# Side-chain preferences of a minibinder against a Pseudomonas polymer-forming cytoskeletal protein

The target, a polymer-forming cytoskeletal protein from Pseudomonas, was represented by this sequence: MKKLFAALLALLPLTSHADTTIVTGNSSVTINGKTYHGRNVSVSGNGNVVVDGVRQEGSLVGPITVVVNGDANSISTQSGDVRVQGGAKKVKTMSGDVHVAGNILGDVSTMSGDITAQVIKGGAHSETGDIGKGF

The starting minibinder had 76 residues: DLKEMKEFFLKIFRLLRKEKLDYIKKKYGENAKISKEEMKIIEKVINKKLFELFKKKFGIKDYDEFIKLALYFISN

The site combined the target's N-terminal helix with a series of strands and loops. Binder helix 1 reached the target loop residues Met111, Glu127 and Thr128. Helix 2 lay against the target helix and presented lysines to several target aspartates, while helix 3 covered the strands and loops around target Gln78, Met94 and Ser109.

All structures described here, and all gains, losses and neutral effects, were computed rather than measured. Each mutant was compared with the parent sequence, meaning the best design up to that point.

## Helix 2 and the adjoining strands and loops

The first mutant, with glutamine in place of Lys40, methionine in place of Ile42 and valine in place of Lys48, was predicted to be harmful. In the parent's helix 2, Lys40 had formed a salt bridge with target Asp81 and a hydrogen bond to the target backbone at Ser79. Ile42 had rested on target Leu8, and Lys48 had only grazed the surface. The mutant could not be placed reliably, perhaps for want of the salt bridge, although no mutation was isolated.

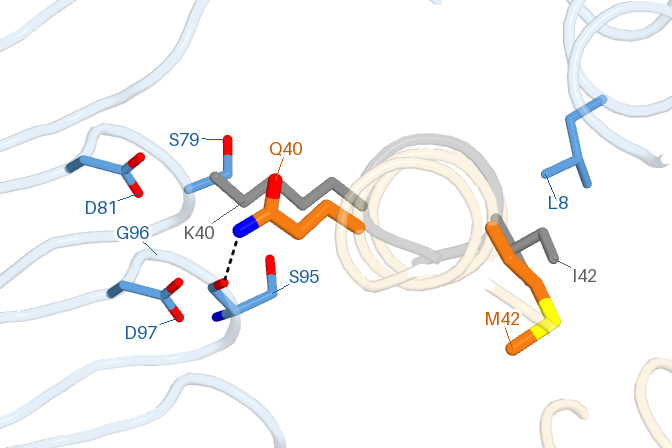
Glutamine in place of Lys40 and methionine in place of Ile42 near target Leu8, Ser79 and Asp81, with old side chains gray, new ones orange and target residues blue. Each close-up shows one of several predicted models, with close polar atoms joined by dashes; the discussion ignores those that don't recur across predictions.

Tyrosine in place of Ile67, in helix 3, was also predicted to be harmful. The isoleucine had fitted against target Thr20 and Gln78, and no dependable complex emerged with tyrosine, suggesting that this spot poorly accommodated a long ring with a polar tip.

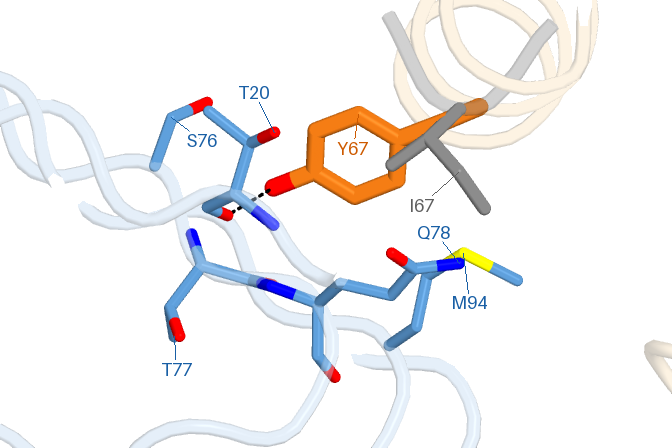
Tyrosine in place of Ile67, beside target Thr20, Gln78 and Met94.

A strongly harmful effect was predicted for tyrosine in place of Phe13, isoleucine in place of Glu38 and phenylalanine in place of Ile74. Phe13 and Ile74 had converged on target Met111 from helices 1 and 3, while Glu38 in helix 2 had lain along target Leu4, Phe5 and Leu8. The mutant's placement was uncertain, and the damage could not be apportioned.

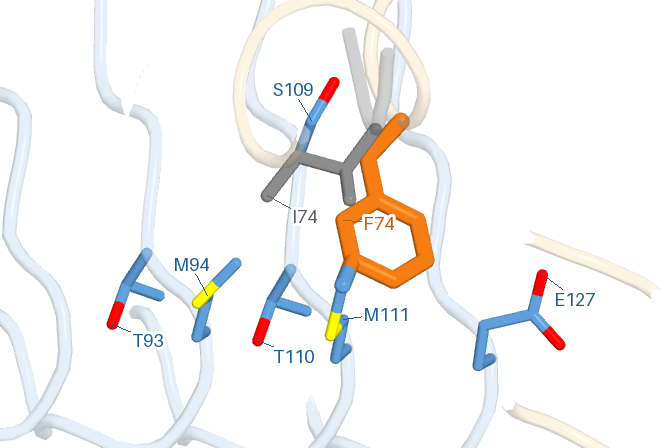
Phenylalanine in place of Ile74, near target Thr93, Ser109 and Met111.

Tryptophan in place of Phe13 was predicted to be helpful. It preserved the contact with target Met111 and extended to Glu127, while binder Ile74 gained contact with target Lys92. The larger indole probably spanned the two target loops better than a phenyl ring. Trp13 entered the parent sequence.

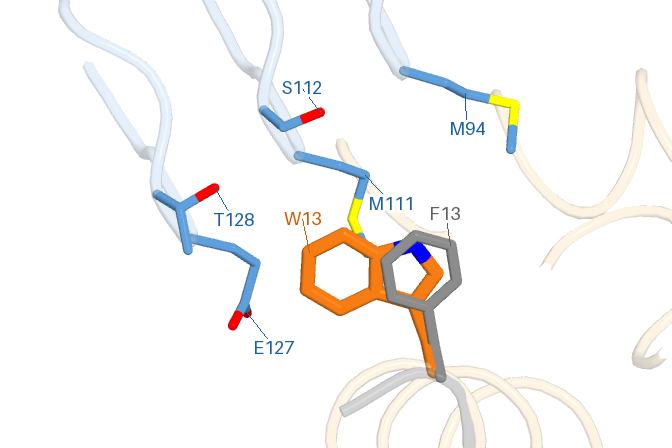
Tryptophan in place of Phe13, with target Met111, Glu127 and Thr128.

## The target helix and the Ser109 strand

Together, histidine in place of Arg17, leucine in place of Ile41 and glutamine in place of Ile42 were predicted to be harmful. His17 in helix 1 still touched target Thr128, but neither new helix 2 residue maintained the isoleucines' contact with target Leu8. The binder shifted and also lost packing against target Leu4, Phe5 and Ser109, which pointed to a looser fit, especially along the hydrophobic target helix.

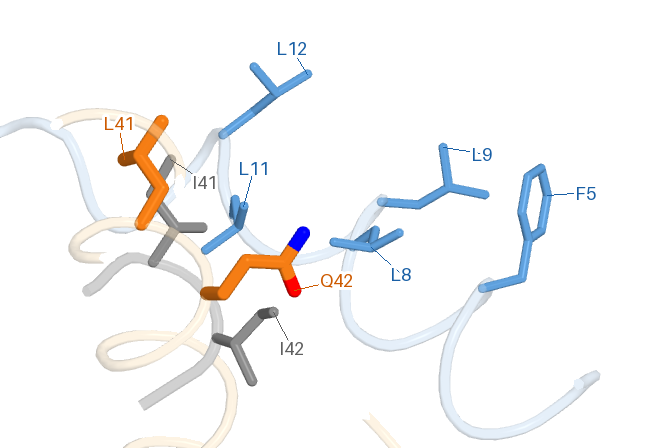
Leucine in place of Ile41 and glutamine in place of Ile42, near target Phe5, Leu8 and Leu12.

On its own, phenylalanine in place of Ile74 was predicted to be very harmful. The backbone hydrogen bond to target Ser109 and the contact with Met111 survived, but packing against target Lys92 and Thr93 disappeared, and binder Leu10 parted from Met111. A flat ring apparently fitted these strands less well than the compact, branched isoleucine.

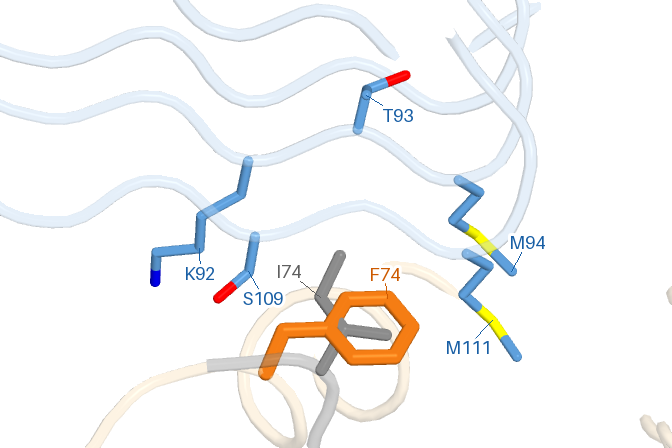
Phenylalanine in place of Ile74, among target Lys92, Thr93, Ser109 and Met111.

Lysine in place of Ile41 was predicted to be severely harmful. The isoleucine had leaned on target Leu8, whereas the mutant had no well-defined position on the target. Trading a hydrophobic contact for a charged group may have been costly in this particular parent sequence.

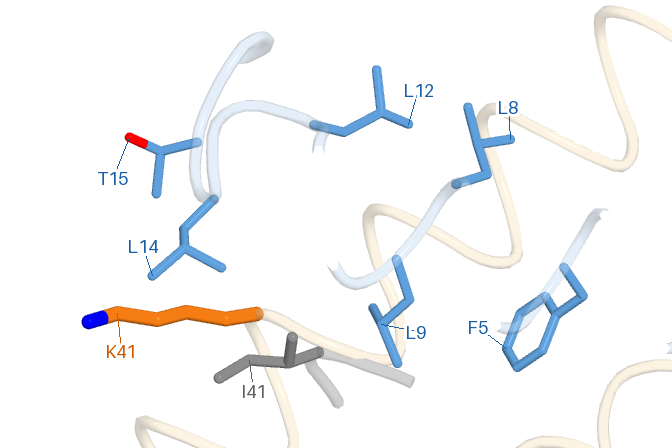
Lysine in place of Ile41, near target Leu8, Leu12 and Thr15.

## The acidic patch

The combination of phenylalanine in place of Tyr28, phenylalanine in place of Lys36 and aspartate in place of Glu43 was predicted to be very harmful. Tyr28 in helix 1 had touched target Leu4. In helix 2, Lys36 had paired with target Asp97 and Asp114, and Glu43 had hydrogen-bonded to target Ser112. No trustworthy complex was obtained. Phenylalanine cannot form salt bridges and aspartate has less reach than glutamate, so several mutations could have contributed.

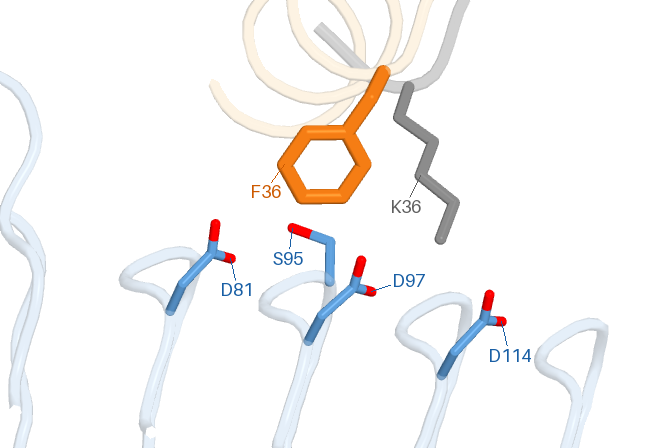
Phenylalanine in place of Lys36, with target Asp97 and Asp114.

Leucine in place of Ala32, histidine in place of Lys36 and phenylalanine in place of Lys44 were jointly predicted to be harmful. Leu32, in a binder loop, gained contact with target Leu4, and binder Ser75 formed a hydrogen bond to target Lys92. His36 hydrogen-bonded to target Asp97 but lacked the lysine's salt bridges, while Phe44 in helix 2 stayed against target Thr15 without the salt bridge to Asp19. The new contacts seemingly failed to repay the lost charge pairing.

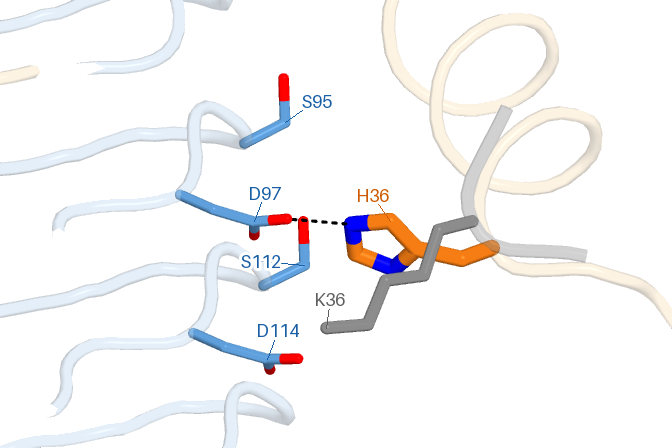
Histidine in place of Lys36, near target Ser95, Asp97 and Asp114.

## Helix 3 and the surface around target Met94

Glutamate in place of both Tyr23 and Lys27, with phenylalanine in place of Leu71, was predicted to be helpful. Leu71 had touched target Ser76 and Met94, and the broader ring also covered Thr77 and Gln78. Binder Ser75 gained a hydrogen bond to target Lys92, although Ile74 lost its packing against target Ser109. Positions 23 and 27 in helix 1 had no persistent contact before or after. The ring offered the most visible explanation, but an effect of the added negative charge could not be excluded. All three mutations were carried forward.

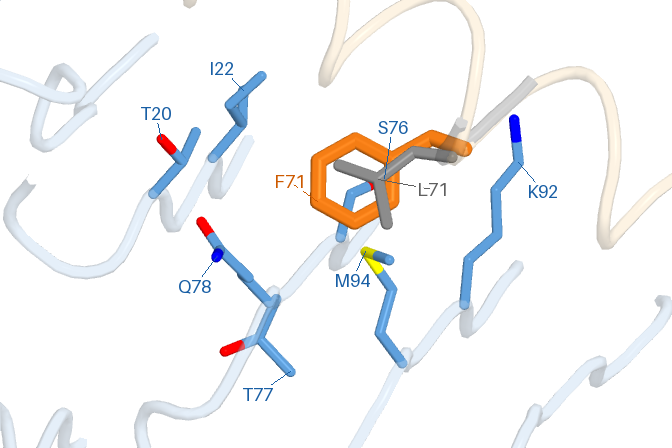
Phenylalanine in place of Leu71, with target Ser76, Thr77, Gln78 and Met94.

Threonine in place of Asn47, aspartate in place of Tyr63 and tyrosine in place of Phe71 made a set predicted to be highly harmful. Asn47 in helix 2 had been marginal, but Tyr63 in helix 3 had contacted target His17 and Gly45 and hydrogen-bonded to Gln78. The mutant could not be positioned with confidence. Losing those contacts, or burying a hydroxyl at position 71, might have been responsible.

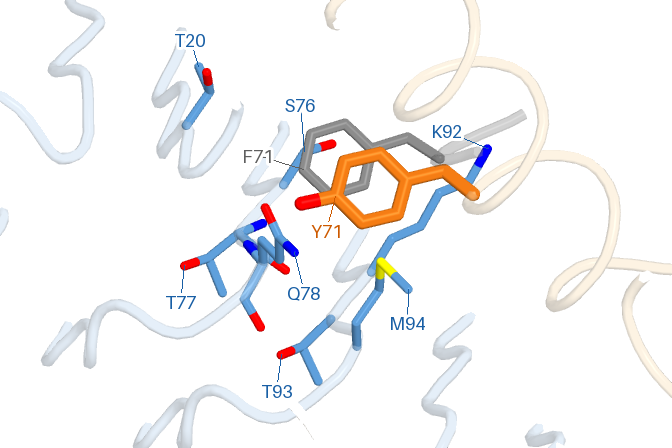
Tyrosine in place of Phe71, near target Ser76, Gln78 and Met94.

Methionine in place of Ile74 was predicted to be very harmful. It retained the isoleucine's contacts and added target Met94 and Thr110, while binder Tyr63 lost touch with target Gly45. These contacts did not explain so large a penalty, although the results for methionine and phenylalanine both suggested a preference for a rigid, β-branched side chain.

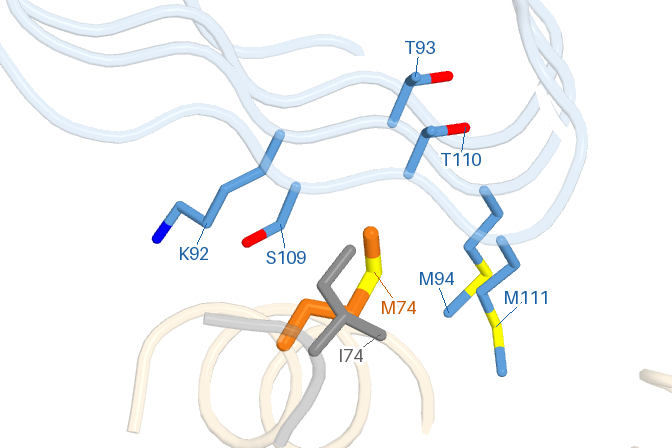
Methionine in place of Ile74, among target Thr93, Met94, Thr110 and Met111.

## Charge pairs at target Glu127 and Asp81

For glutamine in place of Arg14, in helix 1, the predicted effect was strongly harmful. The salt bridge to target Glu127 gave way to a hydrogen bond. Elsewhere, binder Phe9 gained contact with target Met111, and Tyr63 lost contact with target Gly45. Positive charge appeared to matter here beyond hydrogen bonding alone.

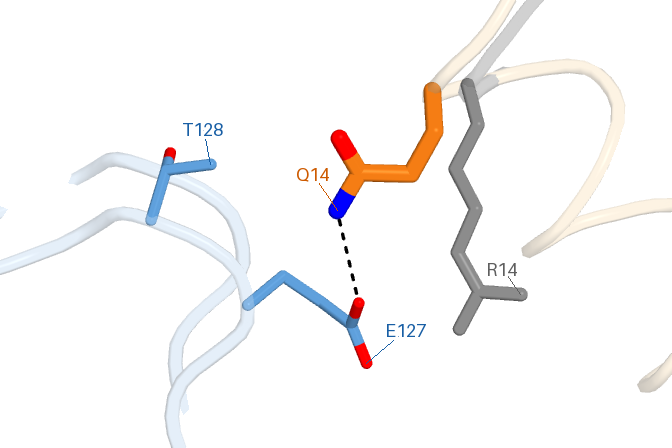
Glutamine in place of Arg14, beside target Glu127 and Thr128.

Aspartate in place of Lys40 was likewise predicted to be very harmful. The lysine had engaged target Asp81, Ser95 and the backbone of Ser79, and the mutant yielded no reliable arrangement. A short acidic side chain would probably forfeit these interactions and repel Asp81.

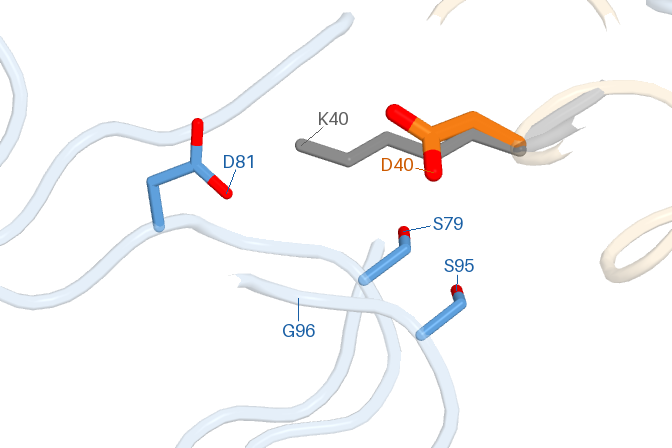
Aspartate in place of Lys40, overlaid on the parent's pose near target Ser79, Asp81 and Ser95.

## The rim and the central hydrophobic patch

Leucine in place of Lys20, lysine in place of Ile41 and leucine in place of Phe73 were collectively predicted to be helpful. Neither leucine, in helices 1 and 3 respectively, made lasting contact with the target. Ile41 had by now lain against target Phe5, Leu8, Leu9 and Leu12, of which Lys41 kept only Leu12. Binder Phe9, Leu10 and Trp13 gained contacts with target Met111, Glu127 and Thr128 respectively, while binder Phe51 and Tyr63 lost some packing.

Lys41 alone had been very harmful in an earlier parent, so its effect apparently depended on the surrounding sequence, in a way the contacts did not resolve. All three mutations joined the parent sequence.

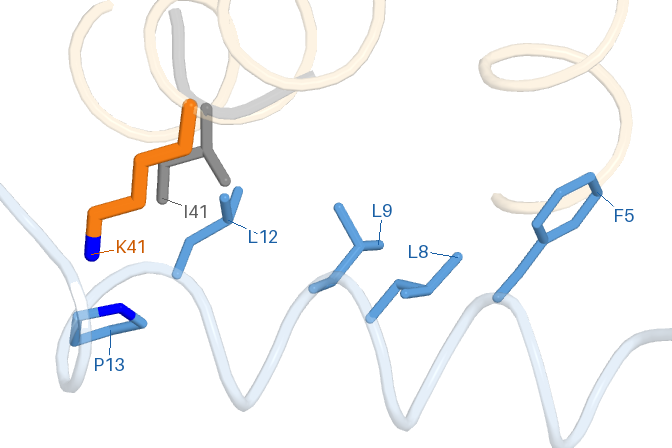
Lysine in place of Ile41, with target Phe5, Leu8, Leu9 and Leu12.

Histidine in place of Lys36, isoleucine in place of Phe71 and phenylalanine in place of Ile74 were predicted to be severely harmful. His36 lost the salt bridges and merely brushed target Asp97. Ile71 touched target Lys92 and Met94 but left Ser76 to Gln78, and Phe74 spread more widely but lost the backbone hydrogen bond to target Ser109. Binder Lys44 also lost contacts. The result agreed with that for Phe74 alone, though each mutation may have contributed.

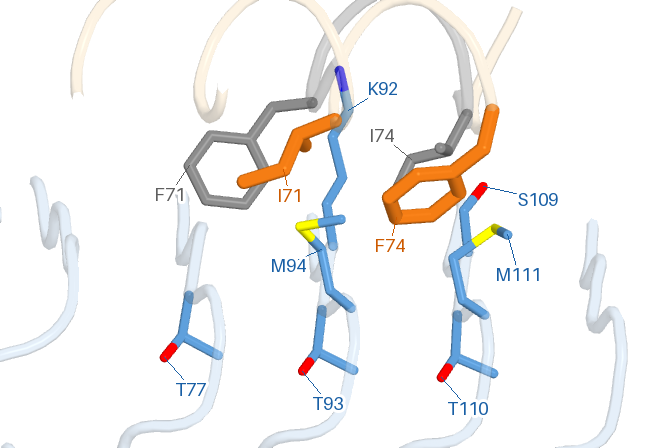
Isoleucine in place of Phe71 and phenylalanine in place of Ile74, near target Lys92, Met94, Ser109 and Met111.

Methionine in place of Leu10, tyrosine in place of Asn47 and glycine in place of Asp64 were predicted to be harmless, leaving the design about level with its parent. Met10 in helix 1 preserved contact with target Met111 and Glu127, Tyr47 settled against target Met94, and binder Glu43 gained a hydrogen bond to target Ser95. Conversely, Gly64 in helix 3 lost the hydrogen bond to the target backbone at Gly45, and Lys41 left target Leu12. Gains and losses may have cancelled, and the parent sequence was retained.

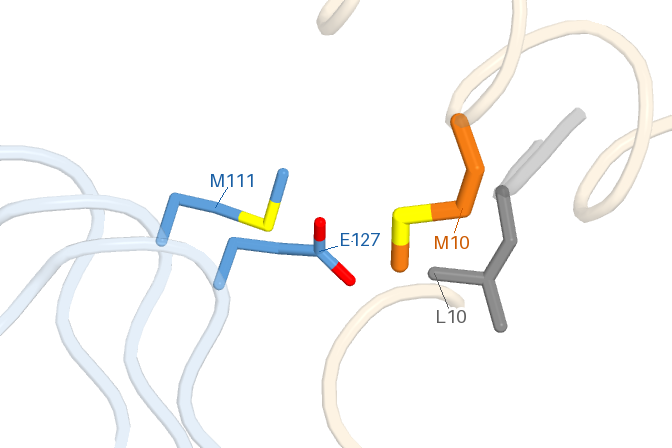
Methionine in place of Leu10, beside target Met111 and Glu127.

## The interface as a whole

The best design carried Trp13, Leu20, Glu23, Glu27, Lys41, Phe71 and Leu73, and was predicted to be far better than the start. Its sequence was: DLKEMKEFFLKIWRLLRKELLDEIKKEYGENAKISKEEMKKIEKVINKKLFELFKKKFGIKDYDEFIKLAFYLISN

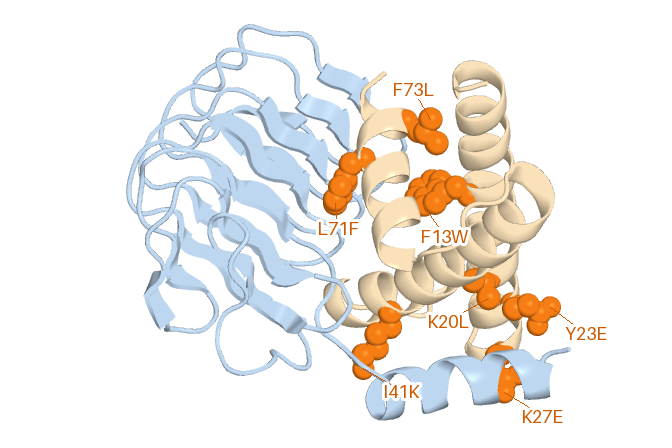
The final complex, with the target pale blue, the binder pale orange and side chains that differ from the start as orange spheres.

The predictions favored positive charges opposite the target's carboxylates: Arg14 at Glu127, Lys40 at Asp81, Lys36 at Asp97 and Asp114, and Lys44 at Asp19. Single mutations supported the first two, whereas the others were changed only in combination. Hydrophobic positions favored particular shapes: tryptophan at 13 across target Met111 and Glu127, isoleucine at 67 against target Thr20 and Gln78, and isoleucine at 74 beside target Ser109 and Met111. Phe71 and Tyr63 around target Gln78 had less direct support.

The predictions disfavored neutralizing or reversing the paired charges, tyrosine at 67, and phenylalanine or methionine at 74, even where contacts broadened. Positions 10, 47 and 64 tolerated a joint change, while the preference at position 41 depended on the rest of the binder.